# A nanobody against a carrier domain

How does a protein hold a surface that is both greasy and acidic? On this carrier domain-containing protein from Pseudonocardiaceae, a helix displays methionine, valine and phenylalanine among glutamates and aspartates. A binder must cover the nonpolar side chains without stranding the charges beside them.

The target: MPTPAFDSILLRHLRFAPDGQPLEPDASLRELGLDSMRSVELLFDLEDHYQVTLDEEALNAATFATPRSLYDAVLRAGGSESGALAS

The starting nanobody: EVQLVESGGGLVQAGGSLRLSCAASGFTISGNLLTWYRQAPGKEREWVAAILRKGLLLYADSVKGRFTISRDNSKNTVYLQMNSLKPEDTAVYYCNVRRLIGPGISVSYWGQGTQVTVSS

A model of the two together, with the target as the first chain:
Amino acid sequence: MPTPAFDSILLRHLRFAPDGQPLEPDASLRELGLDSMRSVELLFDLEDHYQVTLDEEALNAATFATPRSLYDAVLRAGGSESGALAS
Amino acid sequence: EVQLVESGGGLVQAGGSLRLSCAASGFTISGNLLTWYRQAPGKEREWVAAILRKGLLLYADSVKGRFTISRDNSKNTVYLQMNSLKPEDTAVYYCNVRRLIGPGISVSYWGQGTQVTVSS
């Protein structure tokens, strides 16, 4: 389940994110304006925040499909909210 | 002061090669997200190739197998080797560096661009 901290990072990279509304965990990120390069920039921020590196197998369309799928990939890479950098 | 200066563009015939350089000053390129973009007249700017922070290389499908992104940390420079050039590759090519300004917070810096023109 994506957290508010995760969502705040993700929202910075969405072209069409709803203003003032919660980000639905299963919403289509592509429909919210996440293109391929925004995905790479988002990854750069997430890897720094969570102190993880996603491997090449995780870098695919399914991983970046929804907030939930991306958050789960961060967790599988060893990320945690307790290990994340304070913003 | 952070500066990025692209060079190496020019006019080349289809099937030819060019090597672009992006010289960085005011910071070291290591540890940053390094990207080449291009923009053709009347089109949106598109990414071409990237070096991720940990060294993984990514390419747009349209350039895979023809373009190679690389870096030389001792010269603080990013390169784009472009082989088998096609008229569709004609564009202004931009260097981009994404740097952290806080935990999980980054911003982009752009060069001024270098023109690549591929004639048939």

All structures and outcomes here come from computation, and no affinity has been measured. Numbering is sequential along each chain, not by an antibody scheme. Each trial mutates the incumbent, the best design so far.

## p.Pro103Gln

The binder's Pro103, in CDR3, rests on target Leu85 and Ala86, and its backbone hydrogen-bonds to Ser87. Is the glutamine version predicted to be a better binder?

No, a poorer one. Of those partners, glutamine keeps only Leu85. Proline's rigid ring probably shapes the loop to meet the target's tail.

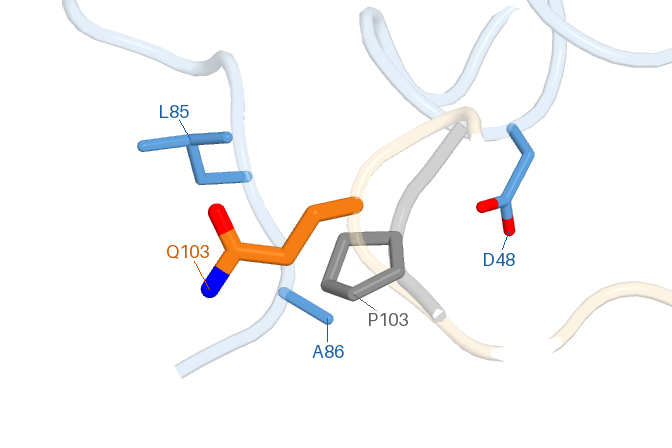
The p.Pro103Gln site with target Asp48, Leu85 and Ala86, showing the old side chain in gray, the new in orange and the target in blue. The close-ups each come from a single predicted structure, whose polar contacts are dashed; some don't hold up in repeat predictions, and the text doesn't count them.

## p.Leu33Pro

In the binder's CDR1, Leu33 lies against target Val40, Glu41 and Phe44. With proline here, would the modelled hold be firmer?

No, far less firm. The pose shifts and proline touches only Phe44, probably lacking the reach to span this patch.

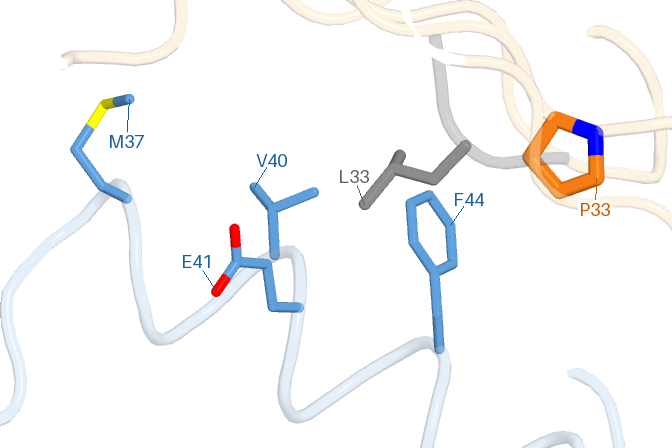
The p.Leu33Pro site with target Met37, Val40, Glu41 and Phe44.

## p.Leu100Tyr

The binder's Leu100, in CDR3, sits against target Phe44 and Asp48. Does tyrosine weaken or strengthen the predicted association?

It weakens it greatly. No reliable pose emerges, so we can only suspect that the ring is too bulky.

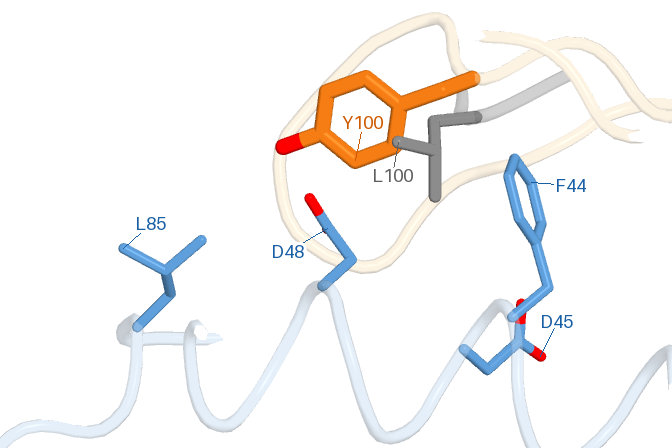
An overlay of p.Leu100Tyr with target Phe44, Asp45, Asp48 and Leu85.

## p.Arg98Gly

Arg98, in the binder's CDR3, leans on target Glu41 and Phe44 and forms a salt bridge with Glu41. Would glycine hurt the predicted grip?

Yes, badly, and the binder cannot be placed with confidence. Arginine probably serves twice, covering the ring with its stem and pairing with the acid at its tip. Glycine can do neither.

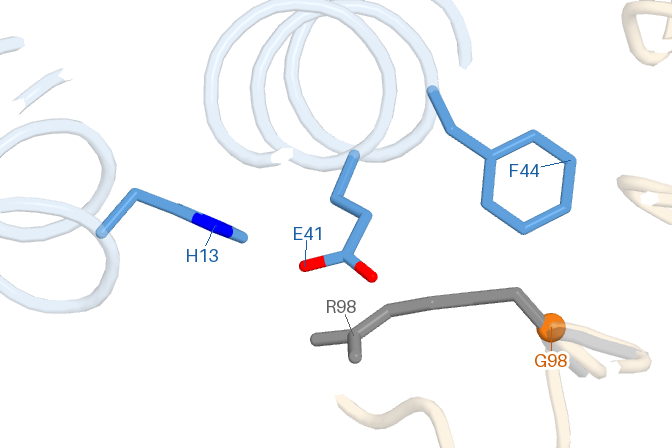
An overlay of p.Arg98Gly with target His13, Glu41 and Phe44.

## p.Leu52Tyr

The binder's Leu52, in CDR2, only grazes target Val40, Leu43 and Leu59. Does tyrosine make a better predicted binder?

Yes, and this variant becomes the incumbent. Tyr52 settles against target Val40, Leu43, Phe44 and Glu47, hydrogen-bonding to Glu47 and the Phe44 backbone. Next door, the binder's Arg53 switches its salt bridge from Asp48 to Glu47. The ring seems to fill space that leucine leaves open, while its hydroxyl suits the acidic rim.

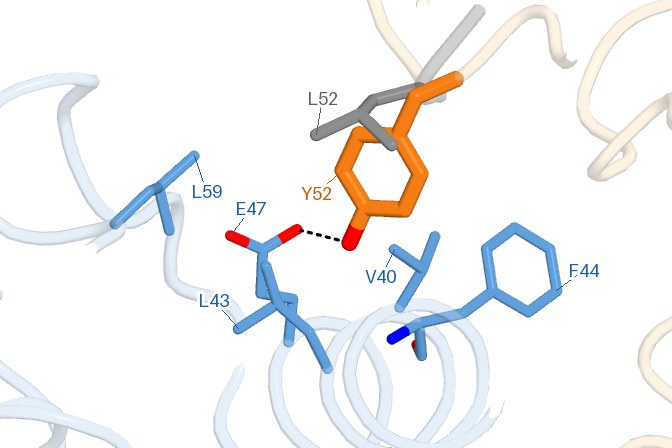
The p.Leu52Tyr site with target Val40, Leu43, Phe44, Glu47 and Leu59.

## p.Leu100Ile

The binder's Leu100 still touches target Phe44 and Asp48. Would its isomer, isoleucine, give a firmer computed hold?

No, a less firm one. Isoleucine keeps both partners, so its own contacts do not explain the drop. Taken with the tyrosine result, this suggests that leucine's particular shape matters.

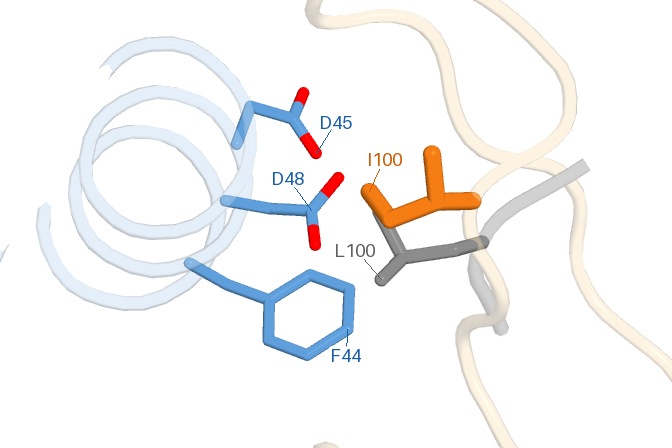
The p.Leu100Ile site with target Phe44, Asp45 and Asp48.

## p.Arg53Pro

Arg53, in the binder's CDR2, rests on target Phe44, hydrogen-bonds to its backbone and pairs with Glu47. Does proline strengthen or weaken the modelled association?

It weakens it sharply. The binder adopts a different pose, with proline just brushing target Glu56. Both the lost charge and a constrained loop backbone could contribute.

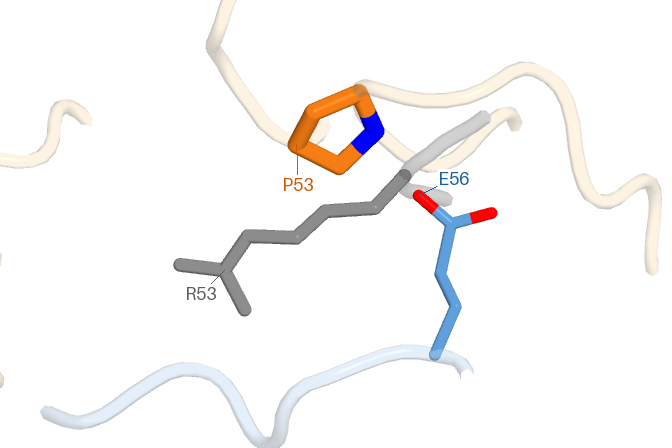
An overlay of p.Arg53Pro with target Glu56.

## p.Gly31Phe

The binder's Gly31, in CDR1, has only a glancing contact with target Phe44. Would phenylalanine harm the predicted grip?

Yes, it would weaken it. The new ring also scarcely reaches Phe44, so it may add exposed nonpolar surface for no return.

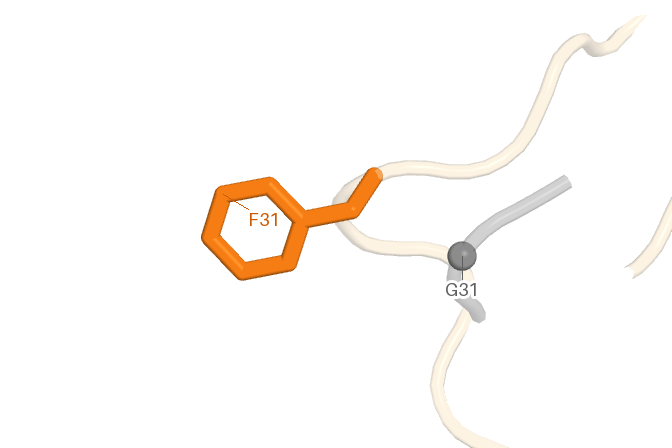
The p.Gly31Phe site, with no target residue close enough to draw.

## p.Gly104His

Gly104, in the binder's CDR3, hydrogen-bonds through its backbone to target Arg12 and Asp48. Is the histidine version a better binder in the prediction?

No, a far poorer one. The binder docks differently, with histidine against target Gly78. A backbone that approaches so closely may leave no room for a side chain.

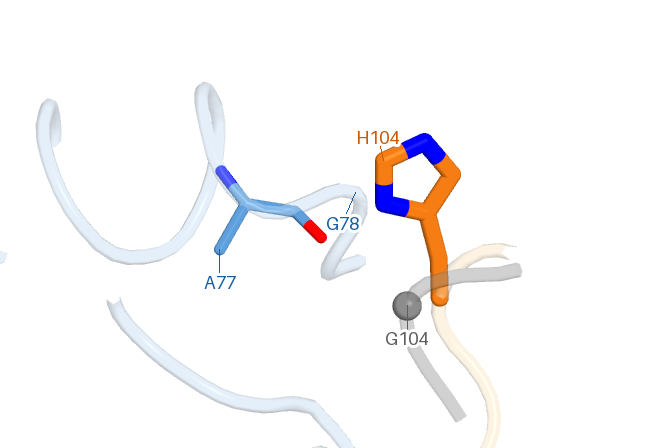
An overlay of p.Gly104His with target Ala77 and Gly78.

## p.Gly104Asn

Consider the same binder glycine, bonded to target Arg12 and Asp48. Would the smaller asparagine be expected to tighten the hold?

No, it loosens it greatly. The pose shifts, and Asn104 instead makes a backbone-to-backbone hydrogen bond with target Thr53. Both substitutions suggest a need for glycine's small size or conformational freedom.

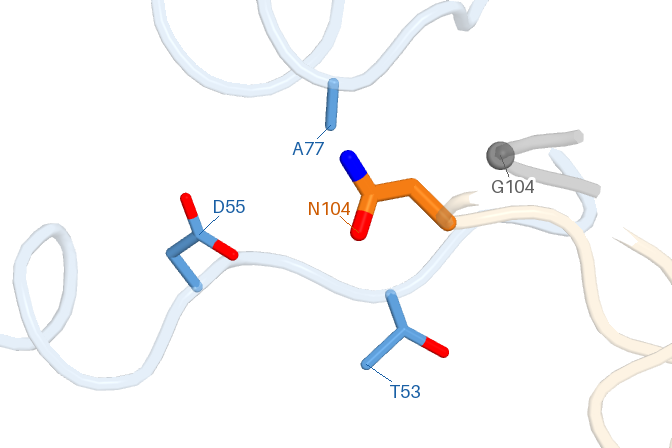
An overlay of p.Gly104Asn with target Thr53, Asp55 and Ala77.

## p.Ser106Arg

The binder's Ser106, in CDR3, touches target Phe44 and hydrogen-bonds to Asp45. What does arginine do to the computed association?

It weakens it severely. Arginine finds a salt bridge with target Asp48 and contacts with Glu47, Gln51, Val52 and Thr53, but in another pose. Its length probably cannot fit the original arrangement, however suitable its charge.

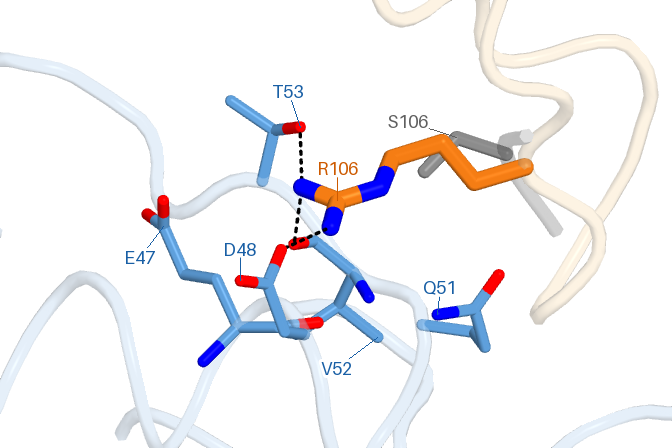
An overlay of p.Ser106Arg with target Glu47, Asp48, Gln51, Val52 and Thr53.

## p.Gly102Pro

Gly102, in the binder's CDR3, merely skims target Asp48. Would proline hurt the modelled grip?

Yes, greatly. The pose shifts, and proline finds no lasting partner. This glycine probably allows a loop shape that proline forbids.

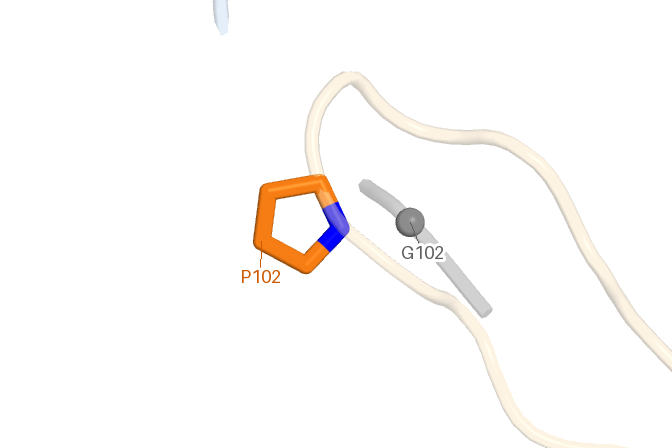
The p.Gly102Pro site, with no target residue near enough to show.

## p.Tyr52Ser

The binder's Tyr52 covers target Val40, Leu43, Phe44 and Glu47, hydrogen-bonding to the last two. Is the serine version predicted to bind better?

No, far worse, and no trustworthy pose is found. Serine retains a hydroxyl but has neither the reach nor the nonpolar bulk that this position appears to reward.

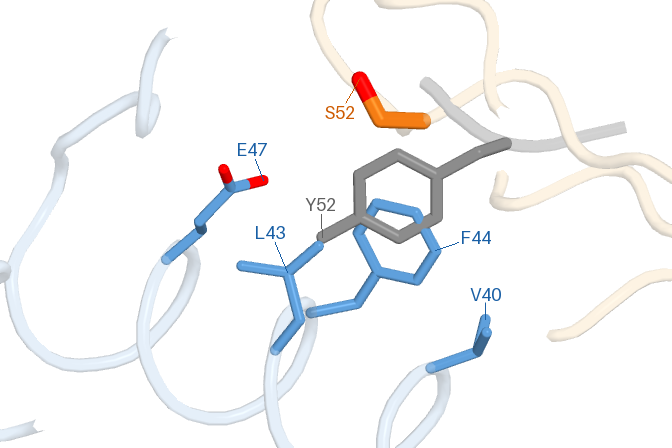
The p.Tyr52Ser site with target Val40, Leu43, Phe44 and Glu47.

## p.Gly31Lys

The binder's Gly31 remains at the margin, hardly touching target Phe44. With lysine here, would the predicted hold be firmer?

Yes, and this becomes the incumbent, carrying Tyr52 with it. Lysine itself still only grazes Phe44. Elsewhere, the binder's Ala50 meets target Met37, and Arg53 bonds to the Leu54 backbone. Those gains also appear with p.Gly31Phe and p.Leu100Ile, so they do not explain the improvement. Long-range attraction to the acidic target is plausible, and phenylalanine would offer none.

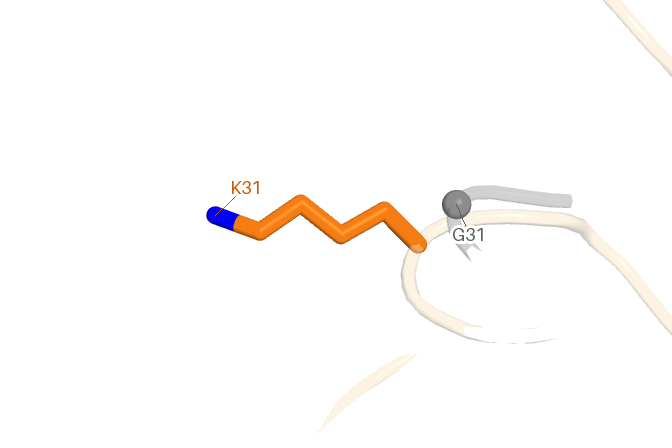
The p.Gly31Lys site, with no target residue within drawing distance.

## p.Ser106Leu

The binder's Ser106 still touches target Phe44 and hydrogen-bonds to Asp45. Does leucine weaken or strengthen the predicted association?

It weakens it greatly. Leucine touches both residues but cannot replace the hydroxyl's bond, and the binder's Leu100 loses contact with Phe44. Together with arginine, this points to a site suited to something small and polar.

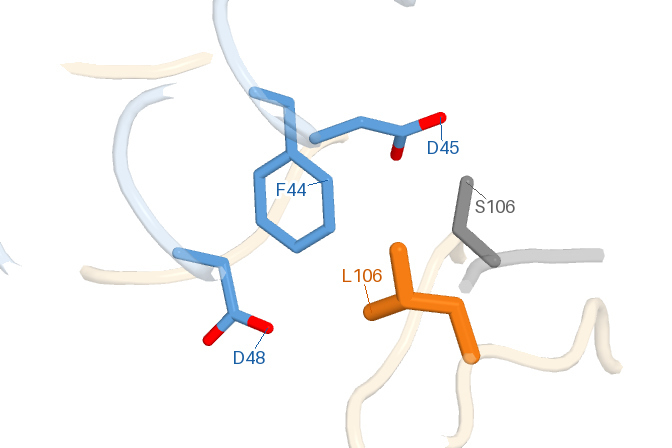
The p.Ser106Leu site with target Phe44, Asp45 and Asp48.

## p.Leu58Ile

Leu58, in the binder's CDR2, lies against target Ser36 and Met37. Would isoleucine hurt the computed grip?

Yes, severely. It keeps Met37 but trades Ser36 for Val40, while the binder's Leu33 loses Met37 and Arg98 swaps its salt bridge from Glu41 to Asp45. Branching nearer the backbone may unsettle the packing across the helix.

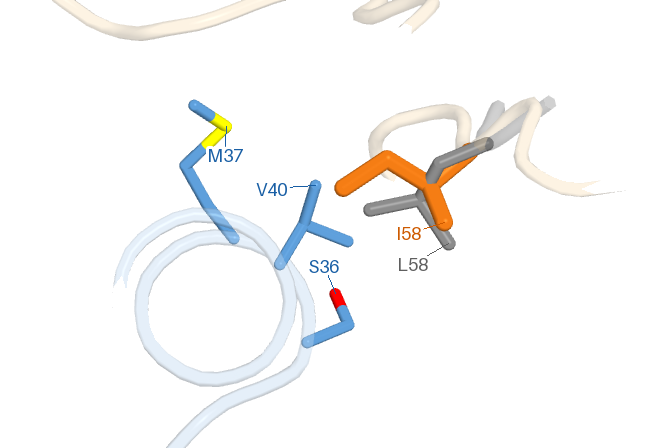
The p.Leu58Ile site with target Ser36, Met37 and Val40.

## What this target wants

The best design is p.Gly31Lys + p.Leu52Tyr, which has a confidently modelled interface and is predicted to bind better than the start.

Its sequence: EVQLVESGGGLVQAGGSLRLSCAASGFTISKNLLTWYRQAPGKEREWVAAIYRKGLLLYADSVKGRFTISRDNSKNTVYLQMNSLKPEDTAVYYCNVRRLIGPGISVSYWGQGTQVTVSS

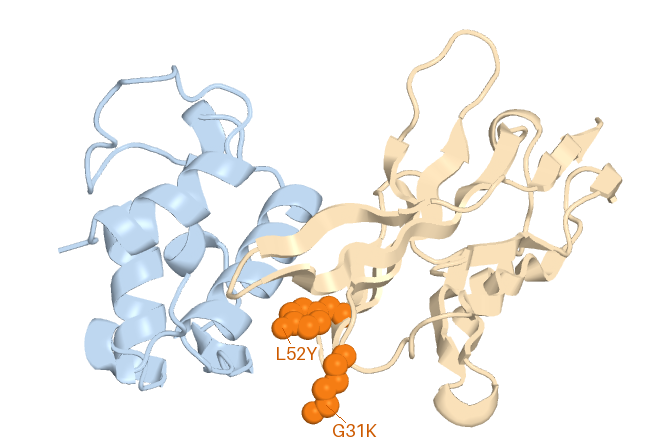
The final complex, with the target in pale blue, the binder in pale orange and the side chains of p.Gly31Lys + p.Leu52Tyr as orange spheres.

The predictions favor close nonpolar cover over target Met37, Val40, Leu43 and Phe44. On the binder, that means leucine at 33, 58 and 100, and tyrosine at 52, whose hydroxyl also reaches target Glu47. Trp47, Ala50 and Leu56 add further cover, though none is tested here.

For the surrounding acids, they favor binder Arg98 opposite Glu41, Arg53 opposite Glu47 and a small hydroxyl at 106 for Asp45. Lysine is preferred at the peripheral position 31, for uncertain reasons. CDR3 does best with Gly102, Pro103 and Gly104, which appear to present its backbone to target Arg12 and Asp48.

The predictions argue against extra bulk at binder positions 100, 104 and 106, a ring at 31, and small replacements at 52 or 98. They also disfavor proline at 33, 53 or 102, and even isoleucine for leucine at 58 or 100.